The target is energy transducer TonB from Erythrobacteraceae.

Target sequence, possibly a single domain: MPLEQAQWARRIIENYPSRALRQEQEGRVQFTVTVGTNGRVNACRITKSSGFPILDDAACRGMERYARFEPALDRSGNPVEGSWSTAVVYAIN

Starting nanobody, numbered sequentially along the chain: QVQLVEYGGGSVQAGGYLRLSCVASGSISSIIAMGWYRQAPGKERELVASIVLGRLEFYADSVKGRFTISRDNAKNTVYLQMNSLKPEDTAVYYCAAALDPSVPYTYWGQGTQVTVSS

Computed backbone of the complex, before any changes:
């Protein structure tokens, strides 16, 4: 489960790469993250590109840097690795 | 305060589709995140999908590639498009909303039944 999603989600959403913003590149990046036993993202894989590699990279780097999750638990309550499917929409308002 | 009402539940055959909607009313300008949870009989309530600030989407592994969450700010409505439905998706689906990033989902709808027959 993502912990306190809005606190770190804003940092990811606002980290719009400046070159992409200047060139008016917009898109939805779909990706899967692997969440380690410490609640941090330790792997990120694009599952559907936005069409712009700079946005795809920004999404994955943002998740690795800022995202915090409650780790998955096994039947004994011990933290285990887990995964989440996620998407980020980059749009110019 | 915020009130949430779910619509769109029903019965479908496996492989079918449904779209749930959740209409928010009240002090809705403060909503920072909305999500869908589900609870099957005898099981704990589980997160299905959430959307934060209208831009960041999360999906449970069990629904990835099949379900899509979206938000229509003009209608104060969040949707759950459910495709390729399976019998294990049978549950009561609840809409939830959060107003404060440090507090988990505080507001909940009454739920809508989804039944998928094989």
């Amino acid at each position: 489960m993502p912990l306190e999603q809005a606190q770190w989600a804003r940092r990811i959403i606002e980290n719009y790469p400046s070159r992409a913003l200047r060139q008016e590149q917009e898109g939805r990046v779909q990706f899967t993250v692997t969440v380690g036993t410490n609640g941090r993202v330790n792997a990120c894989r694009i599952t559907k590109s936005s069409g712009f590699p700079i946005l795809d990279d920004a999404a994955c780097r943002g998740m690795e840097r800022y995202a915090r999750f409650e780790p998955a638990l096994d039947r004994s309550g011990n933290p285990v690795e887990g995964s989440w499917s996620t998407a980020v929409v980059y749009a110019i308002n | 305060q915020v009130q949430l009402v779910e619509y769109g539940g029903g019965s479908v055959q496996a492989g079918g589709y449904l779209r749930l909607s959740c209409v928010a009313s009240g002090s809705i300008s403060s909503i920072i995140a909305m999500g869908w949870y589900r609870q099957a009989p005898g099981k704990e309530r589980e997160l299905v999908a959430s959307i934060v600030l209208g831009r960041l989407e999360f999906y449970a592994d069990s629904v990835k590639g099949r379900f899509t969450i979206s938000r229509d700010n003009a209608k104060n409505t969040v949707y759950l498009q459910m495709n390729s439905l399976k019998p294990e998706d049978t549950a009561v689906y609840y809409c939830a909303a959060a107003l404060d990033p440090s507090v988990p989902y505080t507001y909940w709808g009454q739920g809508t039944q989804v039944t998928v027959s094989s």

Nothing here has been measured; the structures and all effects on binding are computed.

Phe58→Leu in the binder's CDR2 raises predicted binding over the starting design. Phe58 lies against the target's Pro2, Gln5, Trp8, Phe69 and Thr86. Leucine gives up Gln5 and Trp8 but reaches Trp84, while the binder's Arg55 gains contacts with target Ala91 and Asn93. A smaller hydrophobic side chain may let CDR2 settle better along the target's strand. This variant becomes the parent sequence.

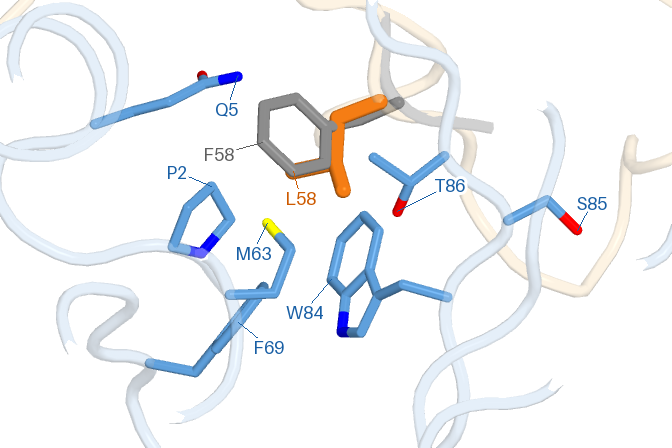
Phe58→Leu near target Phe69, Trp84 and Thr86, with the old side chain gray, the new one orange and target residues blue. Each close-up shows one of several predicted models, with close polar atoms joined by dashes; the text follows the consensus of the predictions, so the two can differ.

Predicted binding after Leu56→Thr and Leu58→Lys is far weaker, and no reliable complex emerges. In the parent, Leu56 in CDR2 touches the target's Trp8, Ala9, Ile12, Ile13, Thr86 and Val88. Both substitutions put polar groups on largely nonpolar surfaces, so either could be responsible.

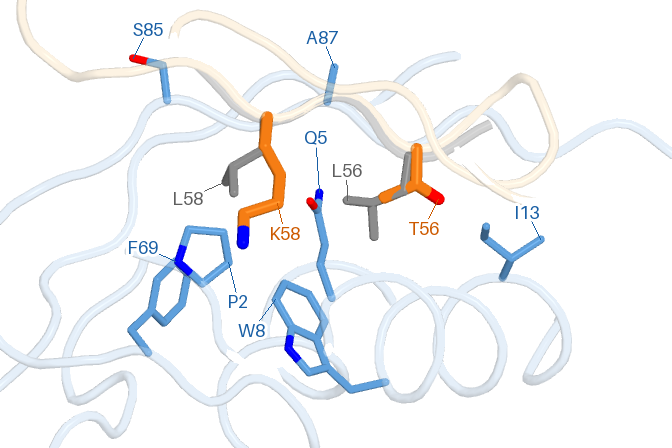
Leu56→Thr and Leu58→Lys laid onto the parent's pose, near target Trp8, Ile13 and Phe69.

With Ala98→Val and Val103→Pro in CDR3, modelled binding comes out stronger than for the parent sequence. Ala98 has no consistent contact, whereas valine reaches Leu3 in the target's N-terminal helix. The binder's framework Tyr37 also picks up target Pro2 and Leu3, although Leu47 and Leu58 lose contacts nearby. Neither side chain at 103 steadily touches the target, but proline could help by stiffening the loop, so the credit cannot be divided. Both are carried forward.

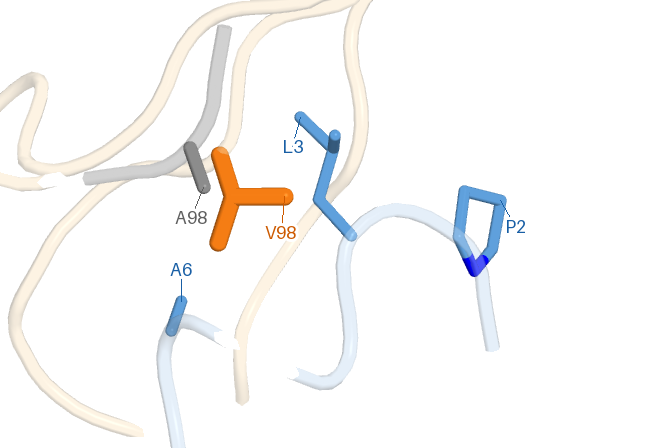
Ala98→Val beside target Pro2, Leu3 and Ala6.

The Leu56→Pro, Ala97→Gly form of the binder is predicted to grip the target much less tightly, with no convincing docked position. Proline shortens a hydrophobic side chain and removes a backbone NH right beside the binder's strand pairing with the target. Ala97 in CDR3 only grazes target Leu3, though glycine might loosen that loop.

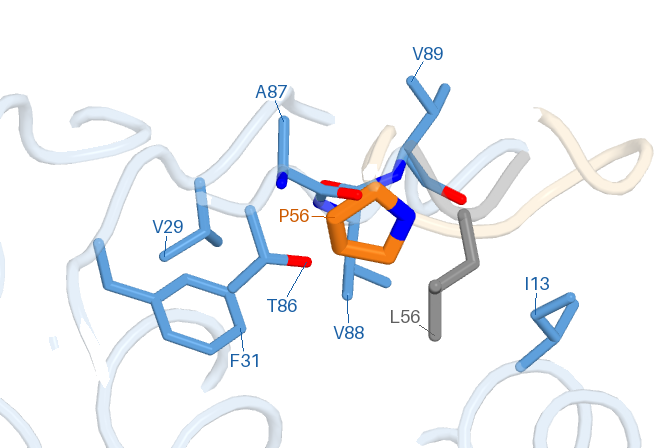
Leu56→Pro overlaid on the parent's pose, near target Ile13 and Val88.

The computed effect of Ser50→His and Tyr59→Val, both in CDR2, is strongly detrimental, and the binder's placement becomes uncertain. In the parent, Ser50 hydrogen-bonds to target Gln5, while Tyr59 rests on target Ser85 and pairs with its backbone. Valine could in principle keep that pairing but offers less surface, and histidine may crowd Gln5.

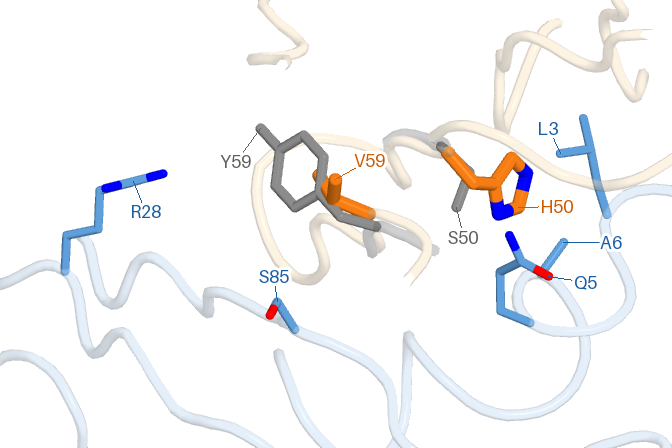
Ser50→His and Tyr59→Val superimposed on the parent's pose, near target Gln5 and Ser85.

Gly35→Phe in CDR1, together with Ser50→Thr, brings predicted binding down. Glycine hardly meets the target, while the new ring covers its Pro2, Gln5 and Ala6. However, Thr50 loses the hydrogen bond to Gln5, and the binder's Tyr37 lets go of target Leu3. Enlarging two residues against the same stretch of helix may push it out of place.

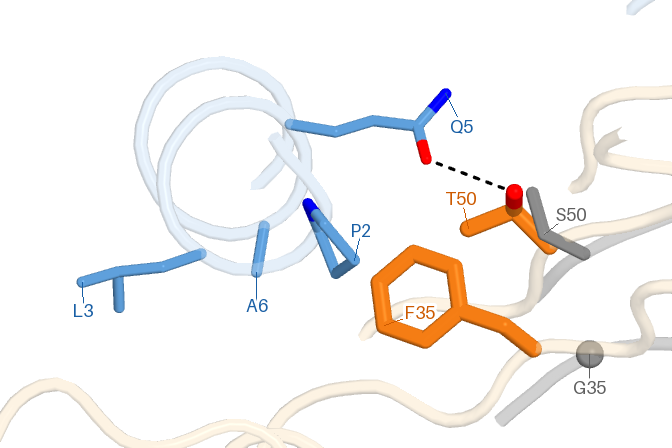
Gly35→Phe and Ser50→Thr facing target Pro2, Gln5 and Ala6.

Binding after Ser50→Phe and Glu57→Leu is expected to be weaker. Phe50 trades the hydrogen bond with target Gln5 for packing on Pro2, Gln5 and Ala6. Leu57, in CDR2, keeps the backbone pairing with target Ala87 but loses glutamate's salt bridge to Arg28 and the hydrogen bond to Thr86. The added nonpolar contact apparently does not repay these losses.

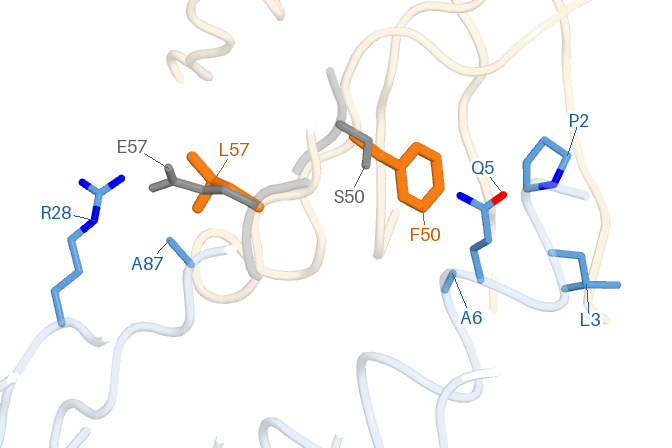
Ser50→Phe and Glu57→Leu with target Gln5, Arg28 and Ala87.

With Ile32→Ala in CDR1 and Leu53→Arg in CDR2, predicted binding is about equal to the parent's. Alanine keeps only a trace of isoleucine's contact with target Ala6. Arginine gives up leucine's packing on target Arg10 and Ile13 and brings a like charge near Arg10. The contacts do not explain why this costs so little, and the parent sequence stays.

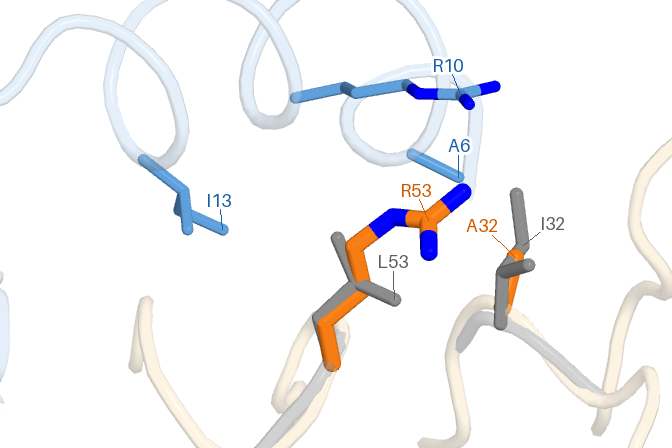
Ile32→Ala and Leu53→Arg near target Ala6, Arg10 and Ile13.

The Gly35→Phe, Leu56→Phe variant is modelled to hold the target more tightly. Phe56 keeps leucine's contacts with target Ala9, Ile13 and Val88, drops Ile12, and adds Trp8 and Met63, suggesting that the ring fills the groove between helix and strand more fully. Phe35 covers target Pro2 and Gln5, and the binder's framework Asp61 now pairs with the backbone of target Ser83. Since Phe35 also appeared in a losing pair, its own contribution is unclear. Both substitutions enter the parent sequence.

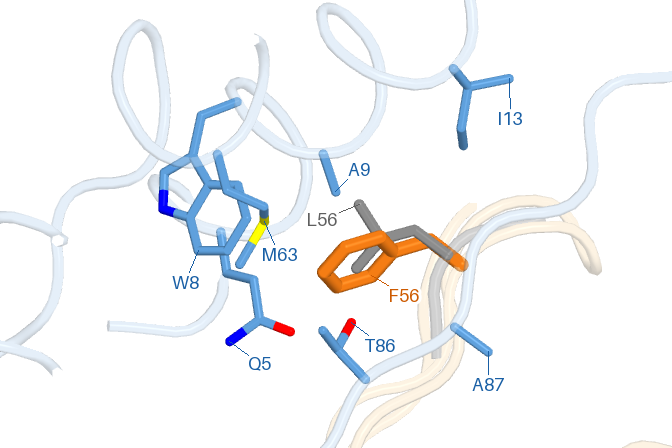
Leu56→Phe among target Trp8, Ala9, Ile13 and Met63.

The predicted effect of Phe56→Gln is severely detrimental, leaving no trustworthy complex. The parent's ring sits among the target's Trp8, Ala9, Ile13, Met63 and Val88, where an amide would probably shed water without finding good hydrogen-bond partners. As a lone substitution, this is direct evidence that the position favors a hydrophobic residue.

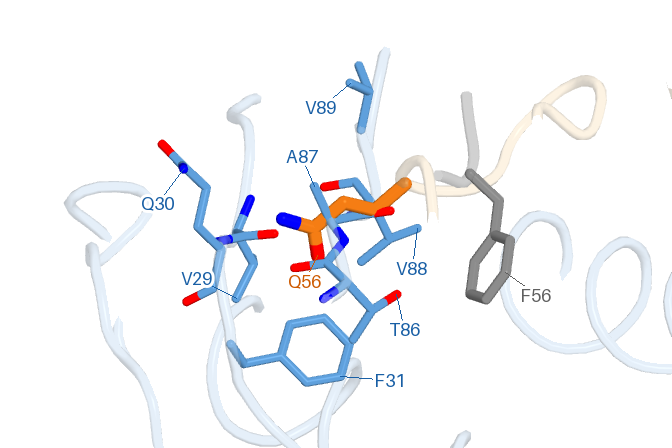
Phe56→Gln placed on the parent's pose, near target Thr86, Ala87 and Val88.

Phe35→Trp with Leu58→Ile sends computed binding sharply down. Trp35 adds target Ala6 and a hydrogen bond to Gln5, and Ile58 adds Gln5, Trp8 and Thr86. Yet the binder's Glu57 loses its hydrogen bond to Thr86, and Asp61 comes away from Ser83. The larger ring or the β-branched isoleucine may disturb the strand pairing, outweighing the extra contacts.

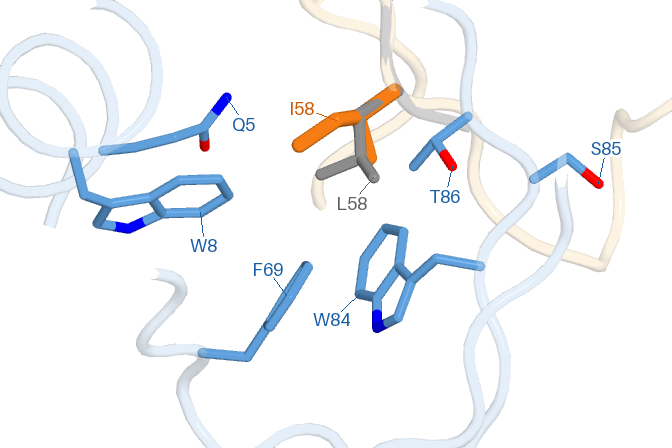
Leu58→Ile near target Gln5, Trp8, Phe69 and Trp84.

Modelled binding after Ser50→Thr and Leu58→Phe is much weaker. This time Thr50 keeps the hydrogen bond to target Gln5, and Phe58 touches Gln5 as well as Phe69 and Trp84. Meanwhile the binder's Phe35, Tyr37 and Leu47 lose target Gln5, Pro2 and Trp84, respectively. Crowding around Gln5 is plausible and fits the earlier preference for leucine at 58, though threonine may contribute.

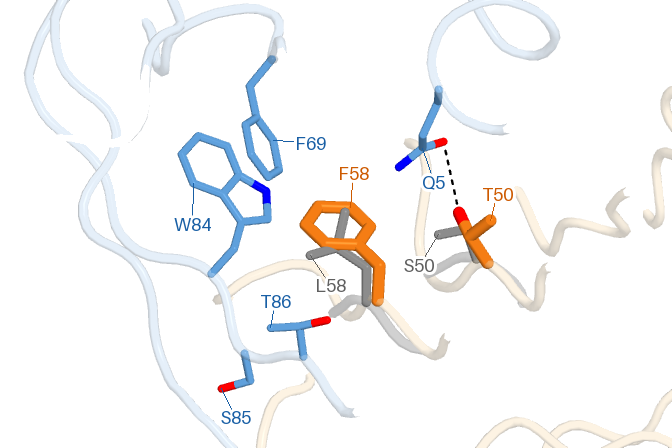
Ser50→Thr and Leu58→Phe around target Gln5, Phe69 and Trp84.

With Phe35→Gly and Glu57→Pro, predicted binding comes out far below the parent's, and no dependable binding mode is found. Glycine removes the ring lying on target Pro2 and Gln5, but earlier parents docked without it. That points suspicion toward proline, which can neither form the salt bridge with target Arg28 nor donate a backbone hydrogen bond to Ala87.

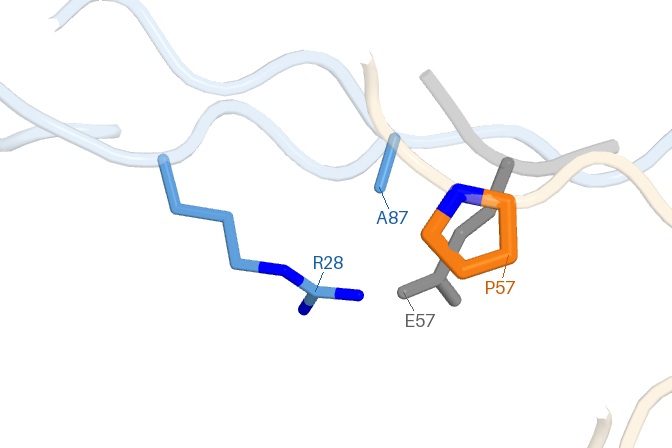
Glu57→Pro mapped onto the parent's pose, beside target Arg28 and Ala87.

The Tyr59→Trp form of the binder is expected to grip less tightly. Tryptophan preserves the backbone pairing with target Ser85 and adds packing on Ser85, Thr86 and Ala87. However, the binder's Phe35 and Tyr37 lose target Pro2, and Asp61 loses its backbone bond to Ser83. Accommodating the larger ring seems to shift the binder at a net cost.

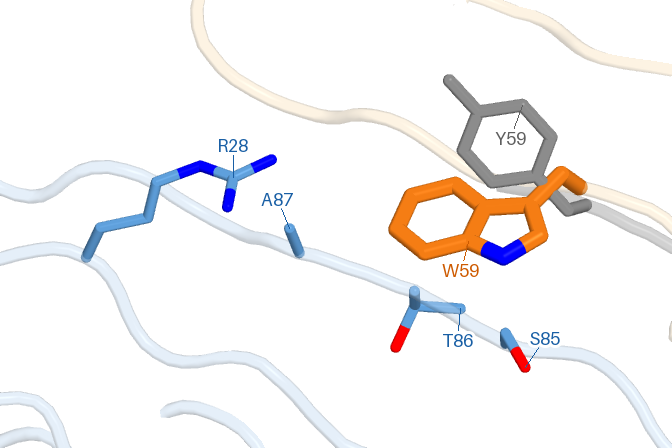
Tyr59→Trp alongside target Ser85, Thr86 and Ala87.

The effect of Leu58→Arg on computed binding is heavily unfavorable, and the complex can no longer be modelled with confidence. Leucine nestles against the target's Phe69 and Trp84, where a long, charged side chain is probably costly to bury. The earlier variant containing Lys58 is consistent with this.

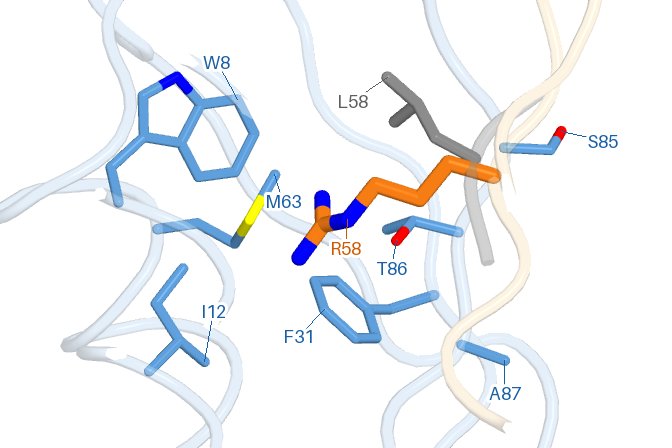
Leu58→Arg laid onto the parent's pose, near target Trp8, Met63 and Thr86.

Asp100→Glu in CDR3 leaves predicted binding essentially flat. Both side chains form a salt bridge with target Arg10, which suggests some freedom in the length of the acid. The parent keeps aspartate.

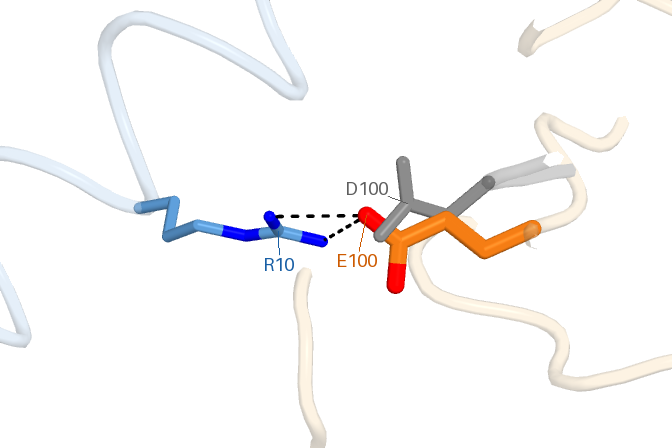
Asp100→Glu next to target Arg10.

The best design overall carries Gly35→Phe, Leu56→Phe, Phe58→Leu, Ala98→Val and Val103→Pro. Its interface is confidently modelled, and it is predicted to bind far better than the starting design.

Final sequence: QVQLVEYGGGSVQAGGYLRLSCVASGSISSIIAMFWYRQAPGKERELVASIVLGRFELYADSVKGRFTISRDNAKNTVYLQMNSLKPEDTAVYYCAAVLDPSPPYTYWGQGTQVTVSS

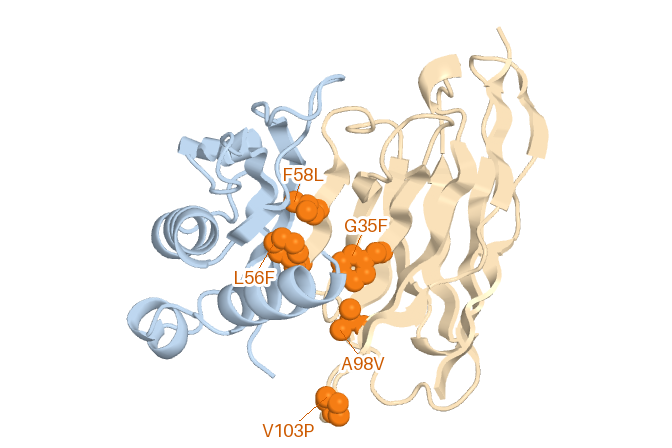
The final complex, with the target pale blue, the binder pale orange and side chains that differ from the start as orange spheres.

For this target, the predictions favor a binder that pairs its backbone with the TonB strand from Ser83 to Val89, here through binder residues 55, 57, 59 and 61. Two hydrophobic side chains appear to anchor that pairing: phenylalanine at 56, in the groove lined by target Trp8, Ile13, Met63 and Val88, and leucine at 58, against Phe69 and Trp84. The binder's Phe35 and Val98 cover the start of the target's helix, although neither was tested alone. Acids at 57 and 100 complement target Arg28 and Arg10, and serine suits position 50 beside target Gln5, since every variant with something larger there does worse.

The predictions argue against polar or charged residues at 56 and 58, proline at 56 or 57, and tryptophan at 59. Added bulk deserves particular caution when it gains local contacts but disturbs the strand pairing.